Interviewer: The target is a polymerase nucleotidyl transferase domain-containing protein from unclassified Bacteroidota.

Target sequence: MSKLSLPNLPHAQLTSFCDRRGILELAIFGSAVRGELRPDSDLDVLVSFEPDRSVSLLDLAEMELEMEEICGREVEIVTHRAVEASENTIRRKEILESAQPIIQRSAREC

Starting nanobody, numbered sequentially: EVQLVESGGGLVQAGGSLRLSCVASGIKSKRPRIAWYRQPPGNERDWVATIINYETEYADSVKGRFTVSRDNAKNTLYLQMNSLEPEDTATYYCWDLRNKIWGQGTLVTVSS

In silico complex, binder last:
């Protein structure tokens, strides 16, 4: 995996966001990873939550809006659990293999 | 200016149906994030249903009886309420998560 010239993202703010929301890993995938991000495209992010974190559709929507403020563009969150549960094995493999982690936390470091 | 206007409330007998509308104006987002809430008389507002990117979630008390849908051309969301019970009596509101704005509400009264 090469060291990509990823979008300039505010790492400190994203780290704080992940701490507050119980996110262990935040990764980007899709057009941002391929260098094809258009000005009006959403940023596609893949998130893994702490094991005890219960997340509703409302929670995800609030997280997307908060990330939009941090990143300056609309964000679409896909959870790792949803990808693993997907019956679309081709899309599942493509997302999981292409995703580039940008924030990683240990659960013990909460 | 962002506004939400609910309509379609009224008096209906138990077992009946009603369709509520939430017309959104001034919203510029391509992916509106809107939830339906209701406030029974003398109580706090309770979550009813959410629709985000065509995905839906429902409170257990309404699952199977209520359906949310969206008409993108009219910037309108609908709440189809079937098999209504007296406990469904409430003022129904829509809530725009992005702008943190409530509509004025529409009253639904379900008589026995």
């Amino acid at each position: 995996m090469s060291k990509l010239s990823l979008p300039n993202l505010p790492h400190a703010q994203l780290t704080s966001f992940c701490d507050r929301r119980g996110i262990l890993e935040l990764a980007i995938f899709g057009s941002a990873v391929r260098g094809e991000l258009r000005p009006d495209s959403d940023l596609d992010v893949l998130v893994s939550f702490e094991p005890d974190r219960s997340v509703s559709l409302l929670d995800l929507a609030e997280m997307e809006l908060e990330m939009e403020e941090i990143c300056g563009r609309e964000v679409e969150i896909v959870t790792h659990r949803a990808v693993e549960a997907s019956e679309n094995t081709i899309r599942r493999k493509e997302i999981l293999e292409s995703a580039q982690p940008i924030i990683q936390r240990s659960a013990r470091e909460c | 200016e962002v506004q939400l206007v609910e309509s379609g409330g009224g008096l209906v007998q138990a077992g009946g149906s009603l369709r509520l509308s939430c017309v959104a104006s001034g919203i510029k987002s391509k992916r509106p994030r809107i939830a339906w809430y209701r406030q029974p008389p003398g109580n706090e507002r309770d979550w009813v249903a959410t629709i985000i990117n065509y995905e839906t979630e429902y409170a257990d008390s309404v699952k199977g009886r209520f359906t949310v849908s969206r008409d993108n051309a009219k910037n309108t969301l609908y709440l189809q309420m079937n098999s209504l019970e007296p406990e469904d009596t409430a003022t129904y509101y829509c809530w725009d998560l992005r702008n943190k704005i409530w509509g004025q509400g529409t009253l639904v009264t379900v008589s026995s």

Designer: Every structure and outcome here is a model's prediction, not an experimental measurement.

Interviewer: The first variant has T to I at position 50 and E to Y at 57, both in CDR2. T50 rests on target L57 and L58; E57 touches target L57 and hydrogen-bonds to its backbone. Does this reduce binding?

Designer: Yes, predicted binding falls sharply, and no reliable pose emerges. Added bulk or the lost hydrogen bond could be responsible.

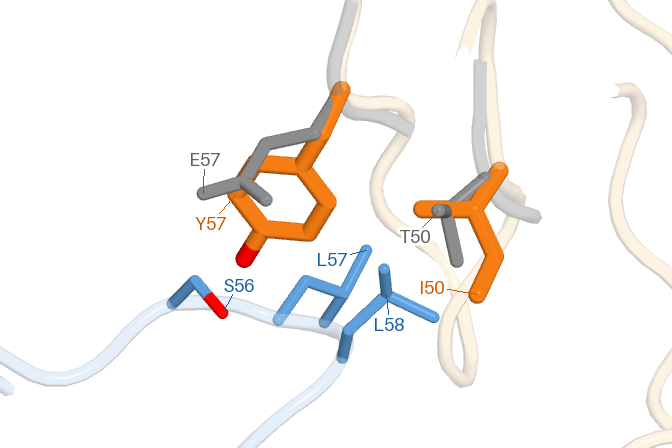
T50I and E57Y overlaid on the earlier pose by target L57 and L58, with old side chains gray, new ones orange and target residues blue. These views use one predicted model apiece and draw its polar contacts as dashes; the text follows the consensus of the predictions, so the two can differ.

Interviewer: Next, R to Y at 33 in CDR1 and T to I at 56 in CDR2. R33 lies against target A61 and L65 and salt-bridges to E64; T56 grazes target L57. Is binding diminished?

Designer: Yes, in the prediction. Y33 keeps those neighbours, but offers target E64 only a hydrogen bond, probably a poor substitute for charge. I56 still grazes, and framework W47 leaves target L58.

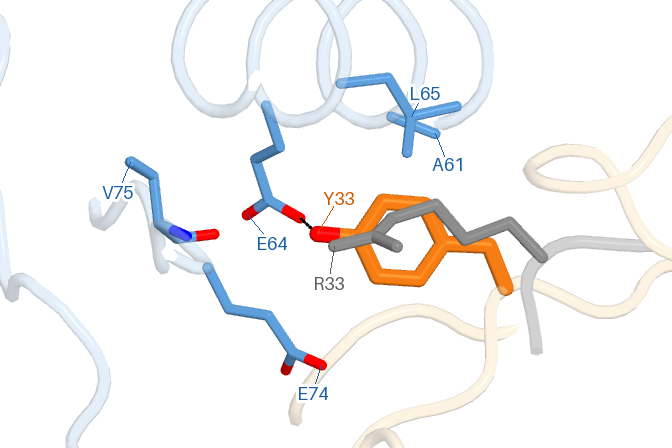
R33Y beside target A61, E64 and L65.

Interviewer: Take I to V at 52 in CDR2, with E to N at 57. I52 contacts target L57 and A61. Does the pair improve or spoil binding?

Designer: It is predicted to spoil it. V52 keeps both contacts, while N57 loses the backbone hydrogen bond, a plausible cause.

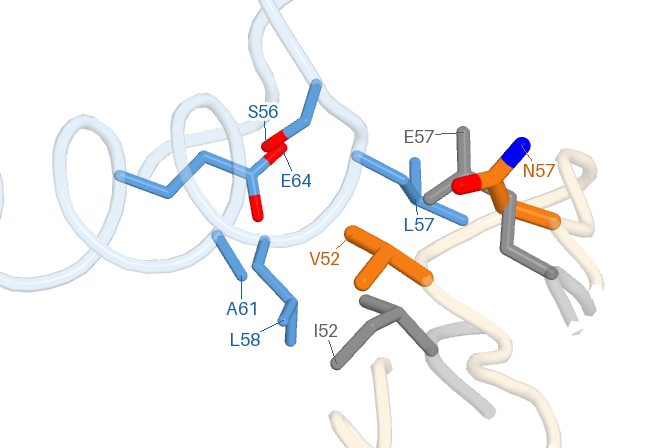
I52V and E57N near target L57 and A61.

Interviewer: Summarise the effect of R to S at 31 in CDR1, with E to L at 57. R31 pairs with target D42 and E64, touches E76 and hydrogen-bonds to the V75 backbone.

Designer: Greatly reduced predicted binding, with no dependable pose. Serine cannot supply that reach or charge, and leucine's side chain cannot hydrogen-bond, so both are suspects.

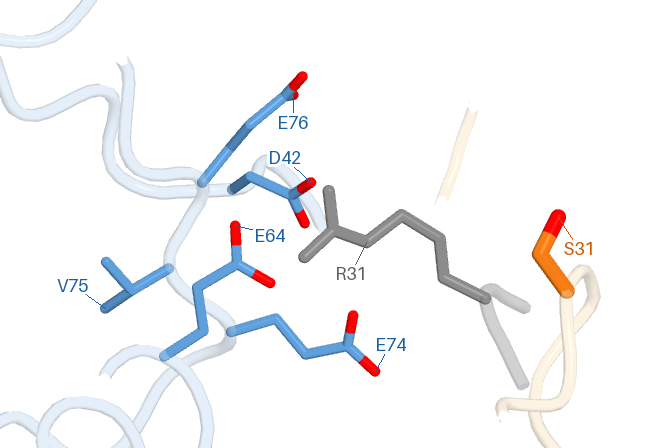
R31S overlaid on the earlier pose near target D42, E64, V75 and E76.

Interviewer: What does I to L at 52, beside target L57 and A61, do together with T to I at the peripheral position 56?

Designer: It strengthens predicted binding, making this the best design so far. L52 settles against L60, A61 and E64 on the target helix. Its shape probably fits better there, since I56 still hardly touches, though neither mutation appears alone.

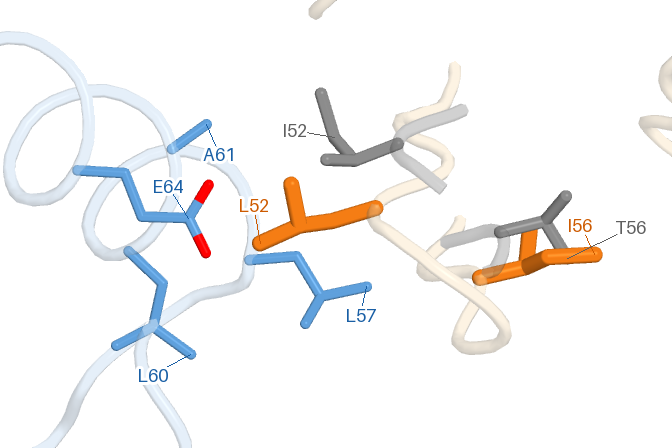
I52L and T56I by target L57, L60, A61 and E64.

Interviewer: On that design, try N to P at 53 in CDR2 and R to Q at 98 in CDR3. N53 skims target E64, E76 and I77; R98 touches target L65 and pairs with E68. True or false: binding strengthens.

Designer: False; it is predicted to be far weaker. Q98 keeps target L65 but loses the salt bridge. P53 skims only target E76 and may distort the loop, as L52 loses target L60 and E64.

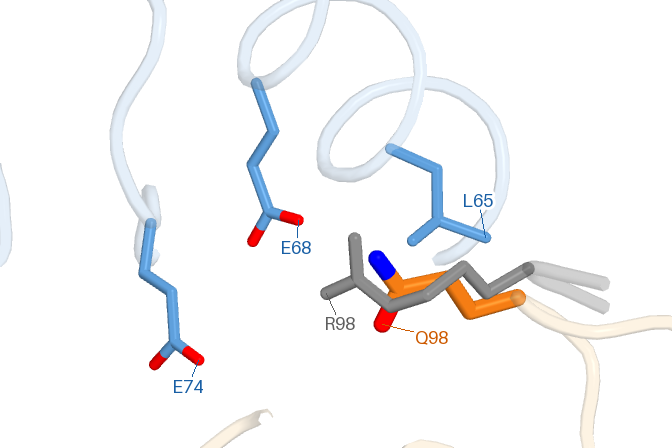
R98Q near target L65, E68 and E74.

Interviewer: Now R to D at 33 and R to L at 98. Both arginines touch target L65 and pair with E68, and R33 also with E64. Does this reduce binding?

Designer: Yes, drastically in the model, which finds no trustworthy pose. Removing two positive charges and adding a negative one probably sits badly with these glutamates.

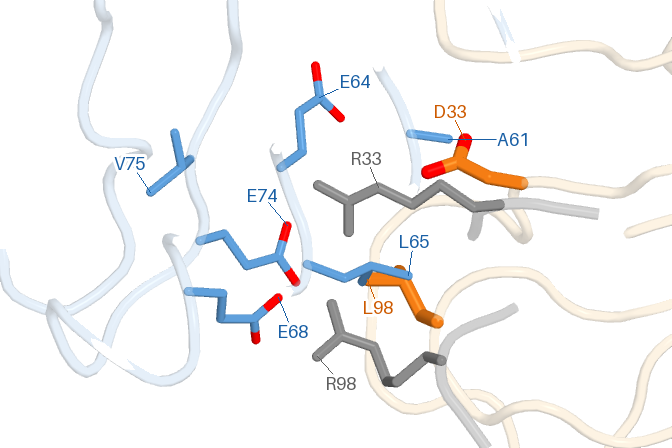
R33D and R98L overlaid on the earlier pose near target E64, L65 and E68.

Interviewer: Is binding diminished with T to S at 50, now touching just target L57, and R to S at 98, the partner of target E68?

Designer: Yes, predicted binding is diminished. S50 shifts to target L58, and S98 scarcely reaches L65. R31 gains a salt bridge to target E76, apparently not enough to compensate for the one lost.

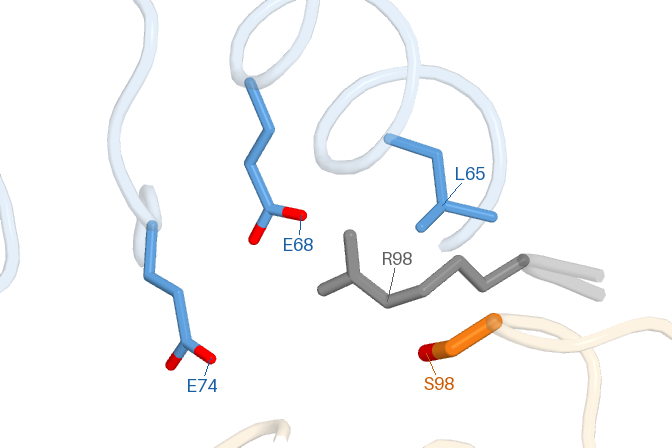
R98S near target L65, E68 and E74.

Interviewer: Consider S to R at 29 in CDR1 and N to H at the lightly touching position 53. S29 hydrogen-bonds to target E74. Improved or spoiled?

Designer: Neither, by prediction, so the pair isn't kept. H53 hydrogen-bonds to target E64 and touches E76, but R29 finds no stable partner. R31 trades target D42 for E76 and nears the like-charged R91. Gains and losses may cancel.

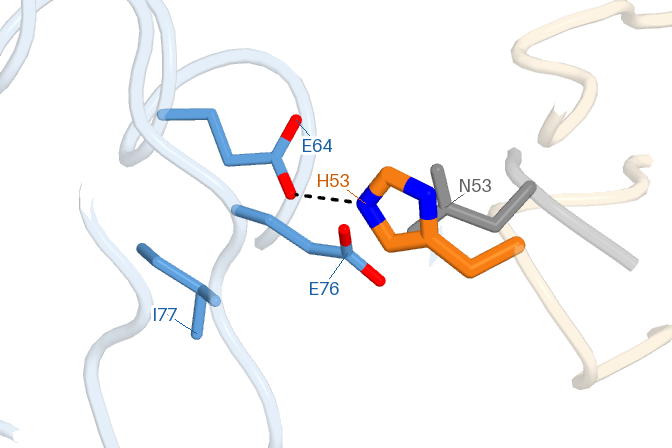
N53H by target E64, E76 and I77.

Interviewer: Summarise S to K at 29, the partner of target E74, with T to V at 50, beside target L57.

Designer: Much lower predicted binding. K29 makes no lasting contact, V50 touches target L57 and L58, and R33 slips off target A61. These changes don't readily explain so large a drop.

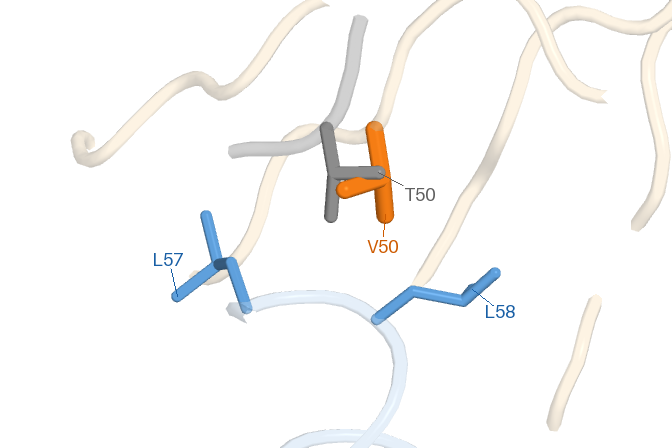
T50V against target L57 and L58.

Interviewer: What about R to E at 33 and E to T at 57? The old residues hold target E64 and E68, and the L57 backbone, respectively.

Designer: They weaken predicted binding severely, leaving no credible pose. The target's glutamates would likely repel E33, and T57 may be too short for the backbone bond.

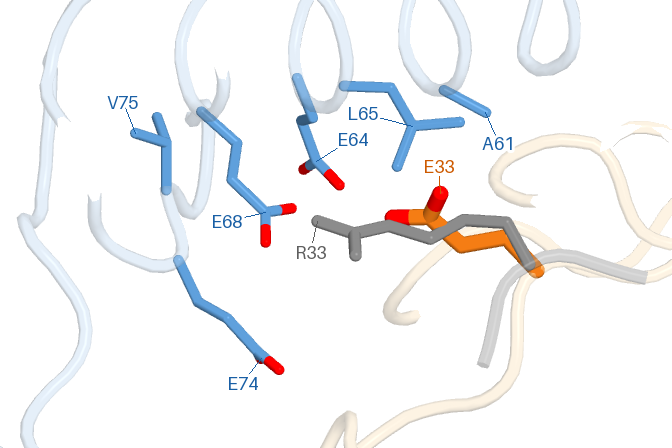
R33E overlaid on the earlier pose near target E64, E68 and E74.

Interviewer: Next, S to N at 29, bonded to target E74, and E to R at 55 in CDR2, resting on target L57. True or false: binding strengthens.

Designer: True, predicted binding improves, and this becomes the best design so far. N29 has no steady partner. R55 keeps target L57, pairs with E64 and hydrogen-bonds to the I77 backbone, while R31 gains target E76 and R33 gains E74. Removing a negative charge near this acidic patch plausibly helps.

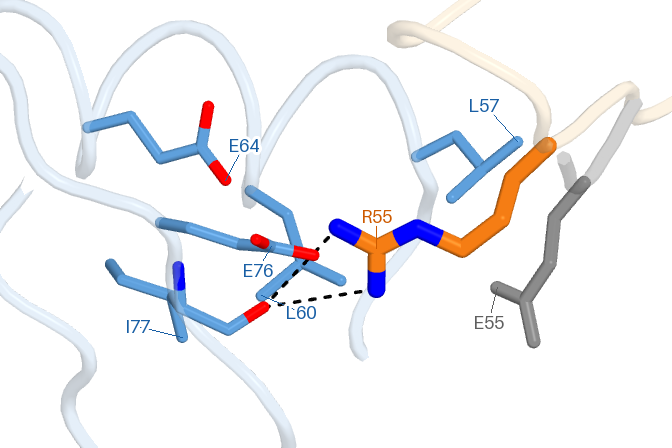
E55R near target L57, E64 and I77.

Interviewer: From there, take L to V at 52 and E to S at 57. L52 now covers target L57, L60, A61 and E64; E57 retains its backbone bond. Does this reduce binding?

Designer: Yes, heavily, the model says. Each new residue touches only target L57. Shorter side chains seem to forfeit both the helix packing and the hydrogen bond.

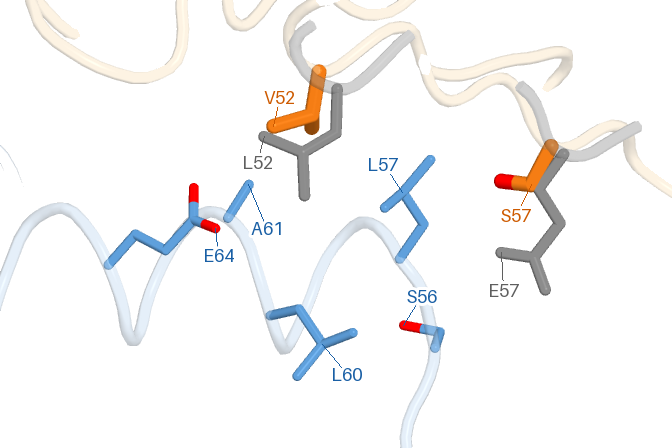
L52V and E57S by target L57, L60, A61 and E64.

Interviewer: Then R to T at 33 and Y to R at 54 in CDR2. R33 spans target A61, L65, E64 and E74; Y54 hydrogen-bonds to target E76. Is binding diminished?

Designer: Yes, as modelled. T33 keeps only target A61, R54 holds nothing steadily, and R31, R55 and R98 each lose a salt bridge, though K30 gains one. Positive charge apparently needs the right placement.

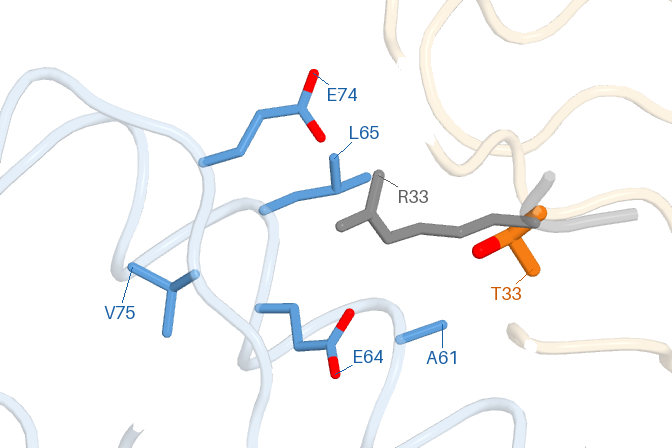
R33T near target A61, E64, L65 and E74.

Interviewer: Now R to L at 55 and L to V at 97 in CDR3. R55 engages target L57, E64 and I77; L97 touches target L58. Improved or spoiled?

Designer: Improved, by prediction, and both carry into the best design so far. L55 keeps only target L57, so that salt bridge looks dispensable. V97 moves onto target A61 and L65, where a compact nonpolar group may fit better, but the credit can't be divided.

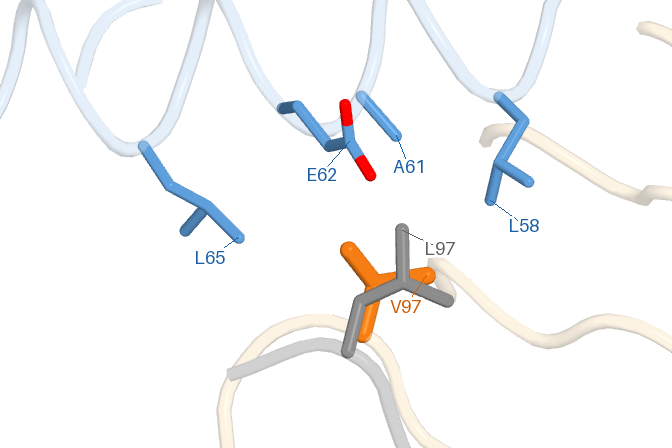
L97V by target L58, A61 and L65.

Interviewer: Summarise R to H at 31 with L to V at 52. R31 pairs with target E64 and E76; L52 lies on target L60, A61 and E64.

Designer: Reduced predicted binding. H31 manages just a hydrogen bond to target D42, and V52 retreats to target L57 and A61. Lost charge and lost reach probably both matter.

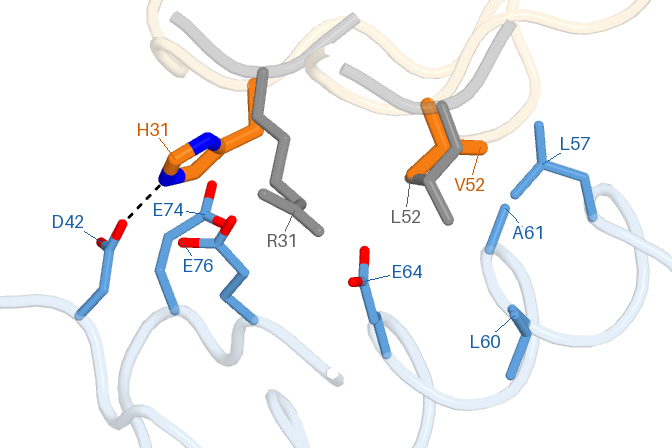
R31H and L52V near target D42, L57, A61 and E64.

Interviewer: What do R to K at 31 and L to I at 52 do to those same contacts?

Designer: They weaken predicted binding. K31 pairs with target E64 but not E76; I52 touches target L57, L60 and A61 but not E64. Arginine's broad charged tip and leucine's branching seem to matter beyond charge and size.

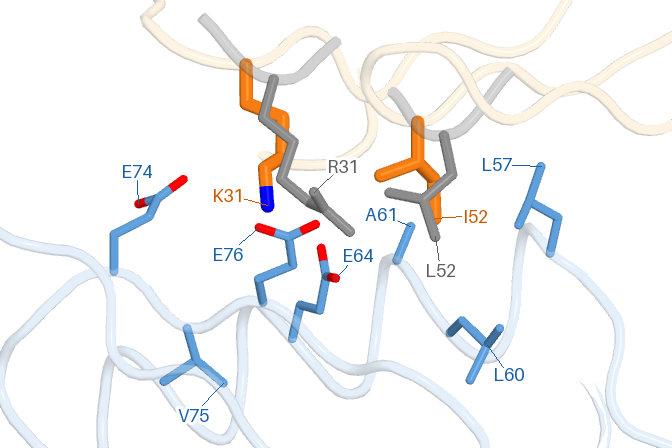
R31K and L52I near target L60, A61, E64 and E76.

Interviewer: Take R to H at 31, between target E64 and E76, and E to Y at 57, against target S56 and L57. True or false: binding strengthens.

Designer: False; predicted binding is far weaker, without a convincing pose. Mostly neutral histidine likely loses the salt bridges, and tyrosine may not reproduce the backbone bond.

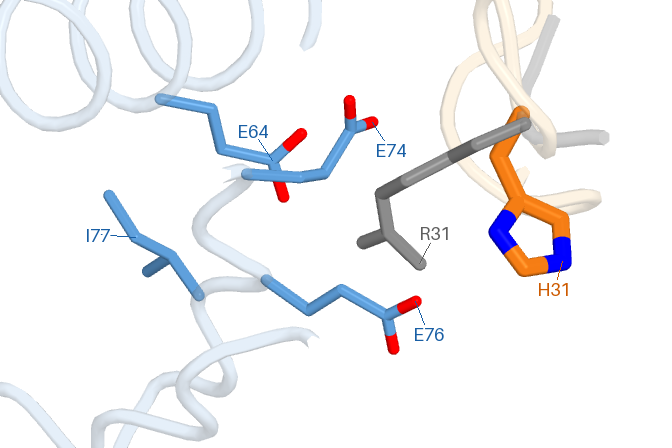
R31H overlaid on the earlier pose near target E64 and E76.

Interviewer: Which design is best overall?

Designer: The one with S to N at 29, I to L at 52, E to L at 55, T to I at 56 and L to V at 97. Its predicted binding is far better than the start's, with a confidently modelled interface.

Final sequence: EVQLVESGGGLVQAGGSLRLSCVASGIKNKRPRIAWYRQPPGNERDWVATILNYLIEYADSVKGRFTVSRDNAKNTLYLQMNSLEPEDTATYYCWDVRNKIWGQGTLVTVSS

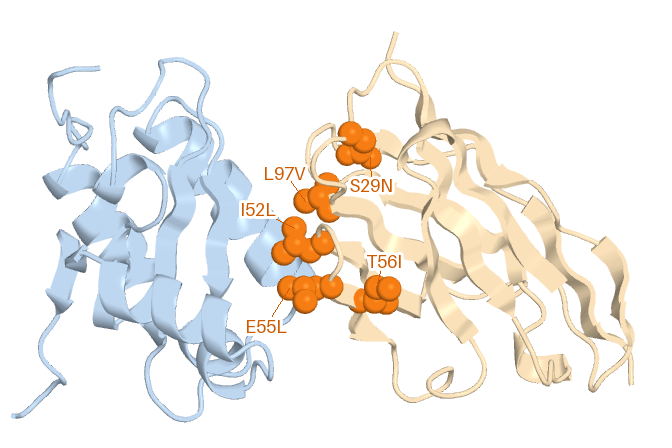
The final complex, target pale blue and binder pale orange, with mutated side chains as orange spheres.

Interviewer: What does this target want from a binder?

Designer: The predictions favor nonpolar packing along its helix, flanked by positive charge. Binder arginines at 31, 33 and 98 meet target E64, E68, E74 and E76. L52 and V97 cover target L60, A61 and L65, while T50 and L55 rest on target L57, whose backbone binder E57 hydrogen-bonds.

The predictions disfavor replacing those arginines, especially with an acid at 33, shortening L52, or changing T50 or E57. Extra positive charge at 29 or 54 finds no steady partner. Since all mutations come in pairs, these single-position preferences remain inferences.